# Minibinder variants against a Coriobacteriia YraN family protein

Target, a YraN family protein from Coriobacteriia: MTTDERCKDMEFDPVQVVARYFETKGYDILERGWSCPRGGADIIARDGGDIVFAVATESTDNALWDRALARLNKAAARYEVPEGLSPRFDIVWVKFNQAFGNEVRLIHYRGVSQE

Starting minibinder: DEEEEVVVVIYEIEGPPKHPPPFEELLKRASSTIRTRFKKSKGESAAEAVLAFLALLAYMRSR

Here is the predicted structure of the unmutated complex.
């Protein structure tokens, strides 16, 4: 009875969807799945004069929102940002909802802050 | 020949304050919204179809 059923779902990756979405916006993808001690970003991308640290998540839990921002802040402190670029934090929520006719909903929170 | 449809809905929200607004507020604040309906191929997952659609959009933008 103990079968690893997740093998069929390994190709499903919200990060890959968000990376493609960023490319439609003209972003230049620099990193995927970048990590450092206690921090990281699912995507690091360049959007003009901004360097974007982003989380791709299916969760709407507000506690996860705060954890995402904490992760991104630590990543921005450790990643070597080219001079002249301004850090920006983005959160992108993606949900696949088969109950509503195979709907994929993506919400891009551009430029979130902890203020 | 009946093919499944996939709907992609994309909202972009500029600079939310400290926390995400309630879902209803998202629509008021969206700076852009994309809603697209297309048919996916048989045997293709919805995720695969969305990735292919987004790849096409990115290609068209680069031209």
């Amino acid at each position: 009875m103990t079968t690893d059923e997740r093998c069929k779902d390994m190709e499903f990756d919200p990060v890959q969807v968000v990376a493609r979405y960023f490319e439609t916006k003209g972003y230049d993808i620099l990193e995927r799945g970048w990590s450092c001690p206690r921090g990281g970003a699912d995507i690091i991308a360049r959007d003009g004069g901004d360097i974007v640290f982003a989380v791709a998540t299916e969760s709407t839990d507000n506690a996860l929102w705060d954890r995402a921002l904490a992760r991104l802040n630590k990543a921005a402190a450790r990643y070597e940002v080219p001079e002249g670029l301004s850090p920006r934090f983005d959160i992108v929520w993606v949900k696949f909802n088969q109950a509503f006719g195979n709907e994929v909903r993506l919400i891009h929170y551009r430029g979130v802050s902890q203020e | 020949d009946e093919e499944e449809e996939v709907v992609v809905v994309i909202y972009e929200i500029e600079g939310p304050p400290k926390h995400p607004p309630p879902f209803e507020e998202l629509l008021k604040r969206a700076s852009s919204t994309i809603r697209t309906r297309f048919k996916k191929s048989k045997g293709e997952s919805a995720a695969e179809a969305v990735l292919a659609f987004l790849a096409l959009l990115a290609y068209m933008r680069s031209r």

All structures and binding effects described here were computed, not measured.

## Valine 50 to serine

Modelling valine 50 to serine suggested poorer binding, so the starting design remained the parent. Val50, in the binder's second helix, had rested against target Val104. The mutant could not be placed reliably, but a small polar side chain probably made a poor partner for that hydrophobic residue.

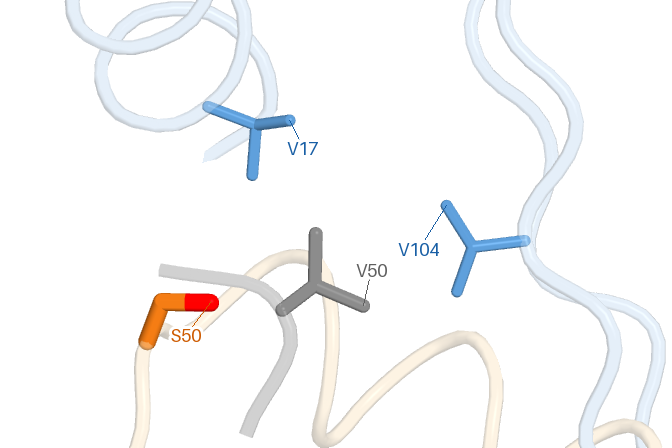
Valine 50 to serine, overlaid on the parent's pose, with the old side chain gray, the new one orange and target Val17 and Val104 blue. These views use one predicted model apiece and draw its polar contacts as dashes; some don't hold up in repeat predictions, and the text doesn't count them.

## Lysine 18 to asparagine

With lysine 18 changed to asparagine, predicted binding stayed put, and the parent was retained. This loop position kept its backbone hydrogen bond to target Trp65 but lost its packing and hydrogen bond with Glu115, suggesting that those were dispensable. Elsewhere, binder Ala46 met target Phe96.

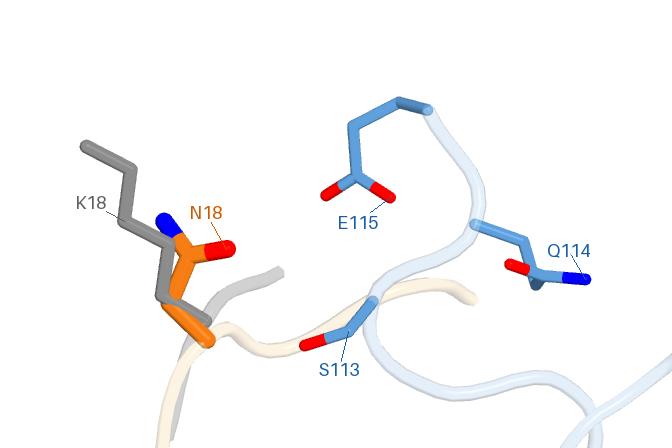
Lysine 18 to asparagine, beside target Ser113, Gln114 and Glu115.

## Glycine 15 to alanine

For glycine 15 to alanine, predicted binding went up, and the mutant became the parent. Both residues, just past the binder's first strand, made a backbone hydrogen bond with target Arg110. Binder Ala46 gained contact with target Phe96, but that had also happened in the preceding neutral mutant. Alanine may instead have helped by restricting the loop's flexibility.

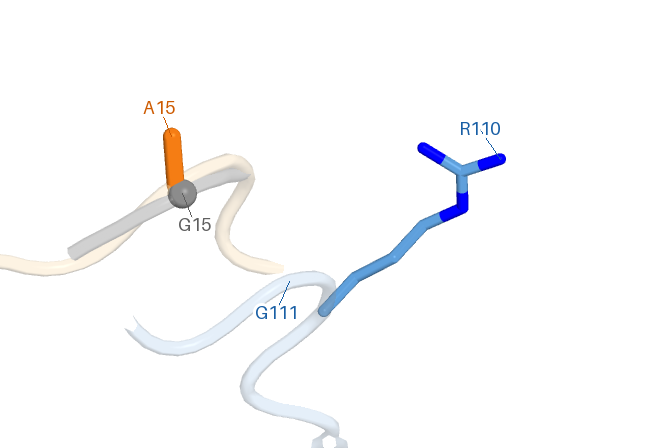
Glycine 15 to alanine, with target Arg110 and Gly111.

## Valine 8 to glutamate and alanine 55 to arginine

The computed outcome of valine 8 to glutamate with alanine 55 to arginine was a large loss, and both were discarded. Val8 in the binder's first strand had only grazed target Val104, while Ala55 in its second helix lay against target Arg20. No dependable pose emerged. Arginine may have crowded and repelled Arg20, or glutamate may have unsettled the strand.

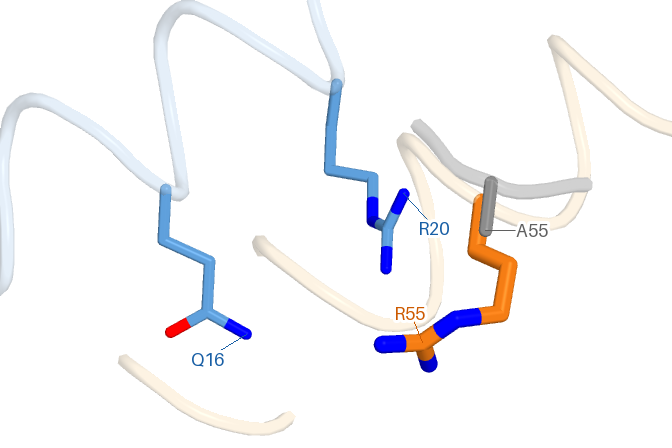
Alanine 55 to arginine, near target Gln16 and Arg20.

## Valine 6 to alanine and leucine 26 to histidine

Relative to the parent, valine 6 to alanine with leucine 26 to histidine left the predicted association about the same, and neither was kept. The shorter strand residue nearly lost touch with target Asn102. In the first helix, His26 preserved packing against target Tyr109 and added a hydrogen bond to it. New contacts elsewhere, including a salt bridge from binder Arg35 to target Glu103, brought no net benefit.

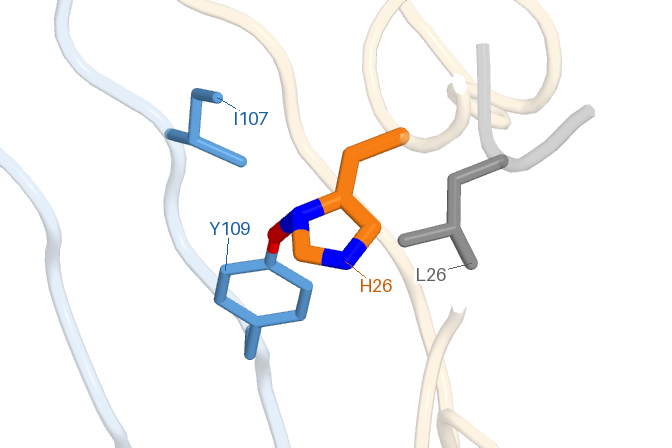
Leucine 26 to histidine, with target Ile107 and Tyr109.

## Alanine 58 to lysine

Modelling alanine 58 to lysine suggested unchanged binding, so the parent stood. Either side chain in the second helix lay against target Glu23 and Thr24, and lysine formed no salt bridge with the glutamate. Binder Leu51 gained a backbone hydrogen bond to target Arg20, while binder Arg61 left target Lys25 and Gly26.

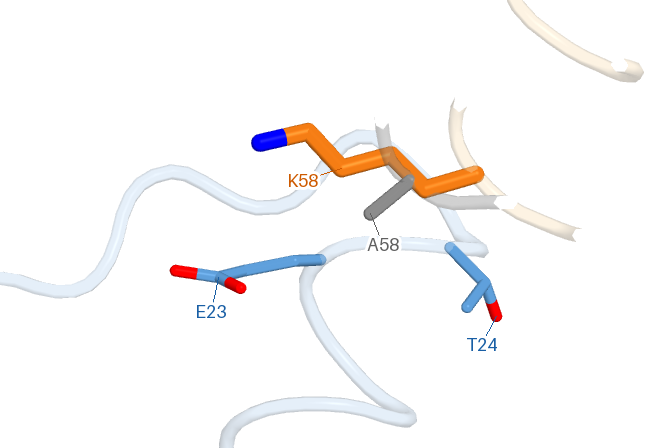
Alanine 58 to lysine, beside target Glu23 and Thr24.

## Glutamate 14 to tyrosine

When glutamate 14 was changed to tyrosine, predicted binding held steady, and the mutation was set aside. This strand position still packed against target Arg110 but gave up its salt bridge. Either the charge pair contributed little, or an aromatic ring against arginine compensated for it.

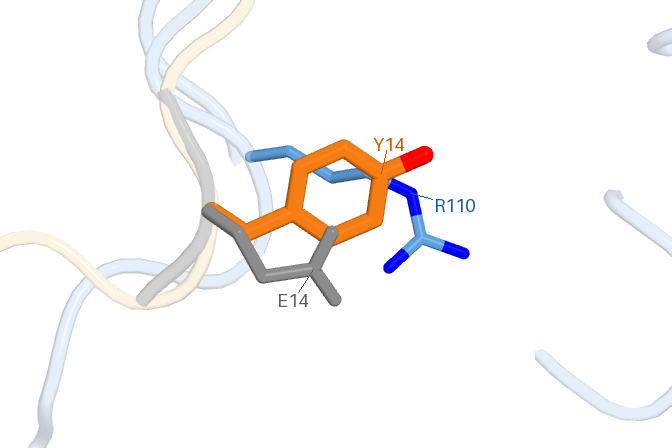
Glutamate 14 to tyrosine, next to target Arg110.

## Isoleucine 13 to leucine and leucine 54 to glutamate

For isoleucine 13 to leucine with leucine 54 to glutamate, predicted binding fell sharply, and the parent stayed. Binder Ile13 had packed against target Ile107 and Tyr109, and binder Leu54 against target Arg20, Tyr21 and Thr24. The mutant had no reliable pose. Placing a charge in the helix's packing surface was a plausible cause, although losing a strand-favoring isoleucine could also have mattered.

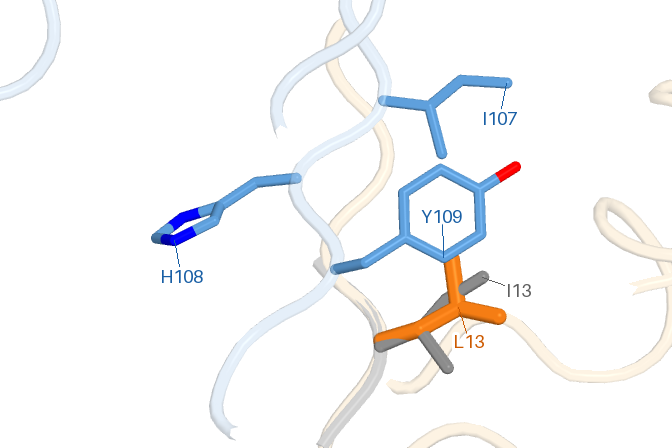
Isoleucine 13 to leucine, with target Ile107, His108 and Tyr109.

## Tyrosine 11 to isoleucine and proline 21 to leucine

The predicted outcome of tyrosine 11 to isoleucine with proline 21 to leucine was an improvement, and both were carried forward. Binder Ile11 kept the backbone bonds to target Leu106 and His108 and the packing against Ile107, but no longer reached Arg105. In the loop, Leu21 brushed target Tyr109, where proline had made no lasting contact. Isoleucine's preference for strands or a freer loop backbone might have helped, but neither mutation was tested alone.

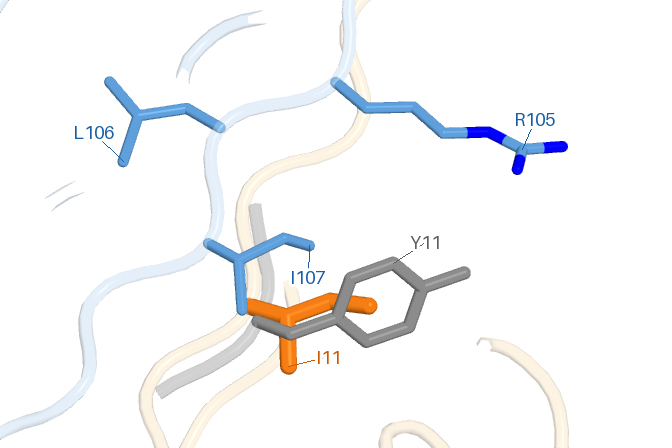
Tyrosine 11 to isoleucine, alongside target Arg105, Leu106 and Ile107.

## Leucine 26 to valine and alanine 46 to isoleucine

Relative to the parent, leucine 26 to valine with alanine 46 to isoleucine greatly strengthened the predicted association, giving a new parent. Binder Val26 kept target Ile107 but released Tyr109, which binder Ile13 now contacted. In the second helix, Ile46 reached target Asn102 as well as Phe96, plausibly filling space that alanine had left open. The binder's loop also traded target Glu115 for Leu69 and Thr60, and the gain could not be assigned to one mutation.

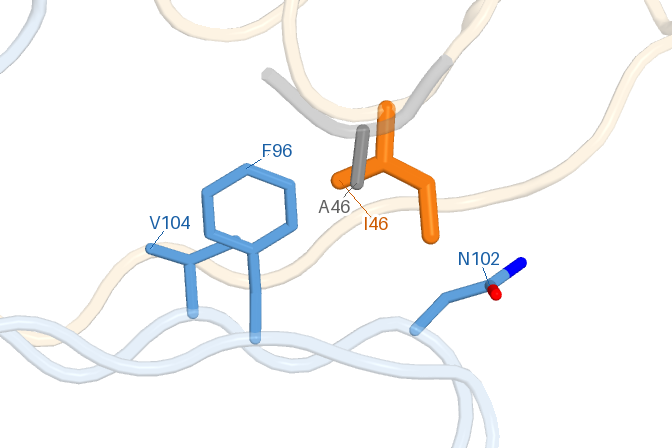
Alanine 46 to isoleucine, with target Phe96, Asn102 and Val104.

## Leucine 21 to phenylalanine and arginine 35 to methionine

Modelling leucine 21 to phenylalanine with arginine 35 to methionine suggested poorer binding, and neither was adopted. Binder Leu21 had by now settled against target Tyr109 and bonded to it through the backbone, whereas phenylalanine kept only the packing. In the second strand, Met35 lost arginine's faint contact with target Glu103. The missing hydrogen bond or the lost positive charge could have contributed.

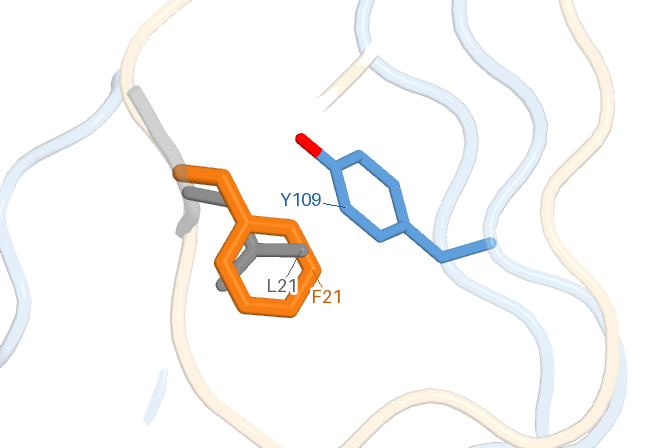
Leucine 21 to phenylalanine, beside target Tyr109.

## Isoleucine 13 to proline and proline 20 to isoleucine

With isoleucine 13 changed to proline and proline 20 to isoleucine, predicted binding dropped steeply, and the parent was kept. Binder Pro13 lost the backbone bonds to target His108 and Arg110, and binder Glu12 and Ala15 also let go of Arg110. In the loop, Ile20 still contacted target Thr60, Asn62 and Trp65. Because proline has no amide hydrogen to donate, broken strand pairing was the likelier explanation.

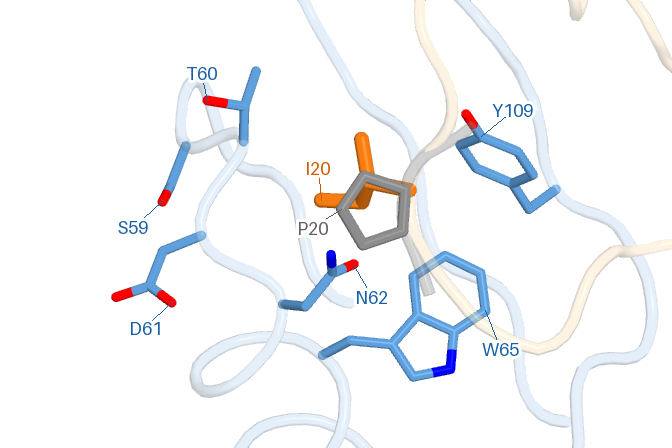
Proline 20 to isoleucine, with target Ser59 through Asn62, Trp65 and Tyr109.

## Glutamate 12 to aspartate and leucine 54 to glutamate

For glutamate 12 to aspartate with leucine 54 to glutamate, predicted binding went down, and both were dropped. Binder Asp12 preserved the salt bridges to target Lys25 and Arg110 but lost packing against His108 and Arg110. Binder Glu54 made no stable contact, and nearby Leu57 and Ala58 lost target Thr24 and Glu23, respectively. This suggested a loosened helix contact, possibly compounded by the shorter aspartate.

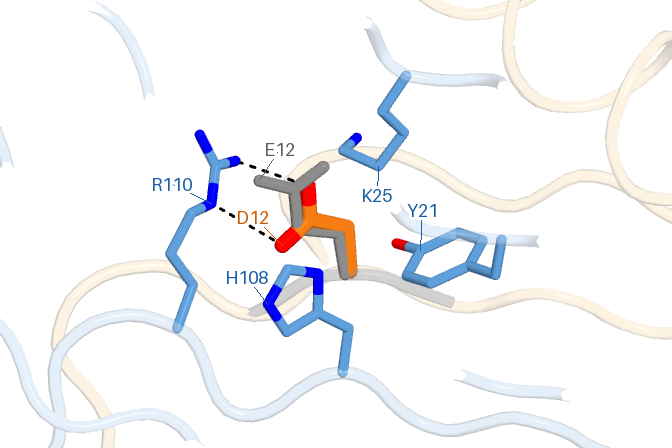
Glutamate 12 to aspartate, among target Tyr21, Lys25, His108 and Arg110.

## Proline 16 to asparagine and leucine 57 to asparagine

The computed outcome of proline 16 to asparagine with leucine 57 to asparagine was a large loss, leaving the parent in place. Binder Asn16 gained hydrogen bonds to target Ser113 but left Tyr109, while binder Glu12 and Ala15 lost target Arg110. In the second helix, Asn57 only skimmed target Thr24, where leucine had packed. The new polar bonds apparently could not replace the lost packing and loop rigidity.

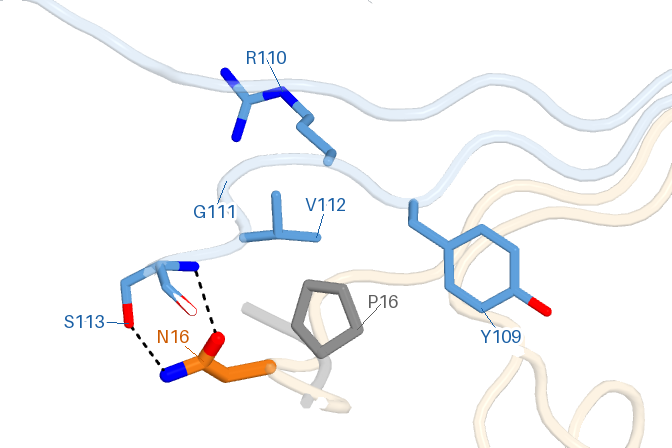
Proline 16 to asparagine, along target Tyr109 through Ser113.

## Proline 17 to alanine and leucine 54 to arginine

Relative to the parent, proline 17 to alanine with leucine 54 to arginine greatly weakened the predicted association, and neither was retained. Binder Ala17 packed against target Tyr109, which proline had only grazed. Binder Arg54 lost leucine's contacts with target Arg20, Tyr21 and Thr24. Neither charge therefore seemed suited to position 54, though a more flexible loop might have added to this loss.

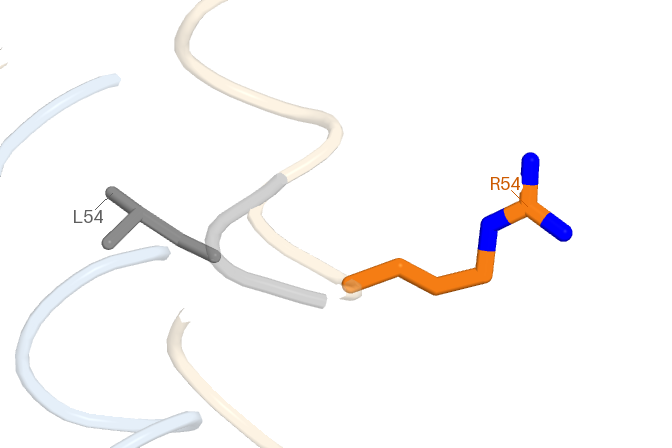
Leucine 54 to arginine, with the parent binder overlaid on the mutant's pose.

## Valine 8 to threonine and leucine 21 to isoleucine

Modelling valine 8 to threonine with leucine 21 to isoleucine suggested poorer binding, so the parent stayed. Binder position 8 remained in marginal contact with target Val104. Binder Ile21 lost the backbone hydrogen bond and most of the packing with target Tyr109. Branching close to the backbone may have fitted this loop poorly, although a cost from the more polar threonine could not be excluded.

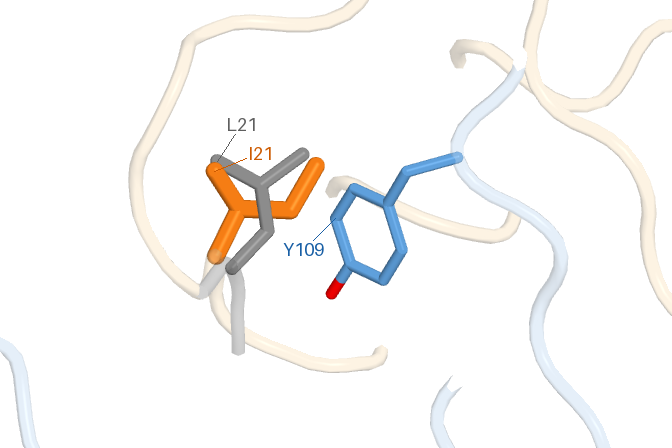
Leucine 21 to isoleucine, near target Tyr109.

## Glutamate 5 to isoleucine

When glutamate 5 was changed to isoleucine, predicted binding stayed level, and the mutation was not kept. This strand position bonded to target Asn102 through its backbone in both designs, which probably explained its tolerance. Binder Lys18 regained target Glu115 without evident benefit.

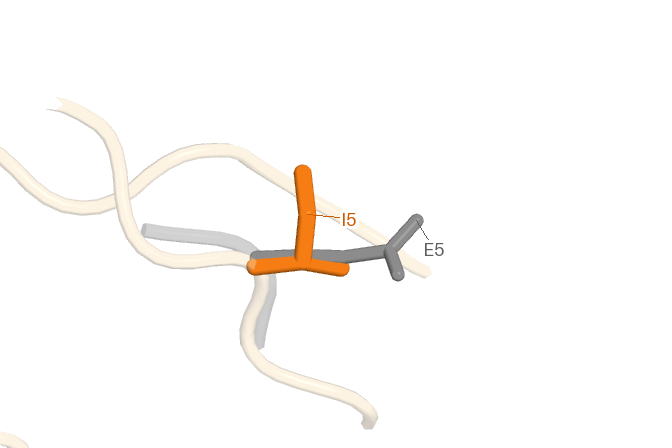
Glutamate 5 to isoleucine, with no target residue near enough to show.

## The final design and what the predictions favored

The best design carried glycine 15 to alanine, tyrosine 11 to isoleucine, proline 21 to leucine, leucine 26 to valine and alanine 46 to isoleucine. It was predicted to bind far better than the start, with a confidently modelled interface.

Final sequence: DEEEEVVVVIIEIEAPPKHPLPFEEVLKRASSTIRTRFKKSKGESIAEAVLAFLALLAYMRSR

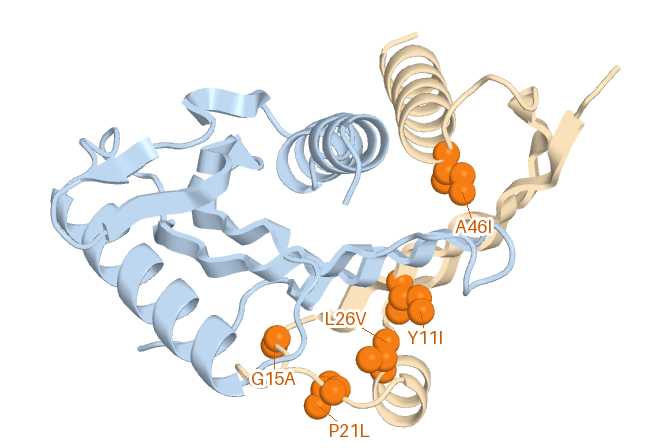
The final complex, with the target pale blue, the binder pale orange and side chains that differ from the start as orange spheres.

The predictions favored an unbroken binder strand, with Val7, Val9, Ile11, Ile13 and the adjoining Ala15 pairing through the backbone along target Asn102 to Arg110. Branched hydrophobic residues suited this strand, and alanine was preferred to glycine at its end. Binder Glu12 bridged target Lys25 and Arg110, whereas the charge at position 14 was replaceable.

They also favored a hydrophobic face on the binder's second helix: Ile46 against target Phe96, Val50 against target Val104, and Leu51, Leu54 and Leu57 along the target helix from Gln16 to Thr24. In the binder's loop, the best design held Pro16 and Leu21 against target Tyr109, while Phe23 and Val26 in its first helix covered target Ile107.

The models argued against serine at binder position 50. On the less direct evidence of paired mutations, they also disfavored proline at 13, charge at 54, asparagine at 16 or 57, phenylalanine or isoleucine at 21, polar residues at 8 and arginine at 55. Overall, preserved strand pairing and fitted nonpolar side chains served predicted binding better than added side-chain hydrogen bonds.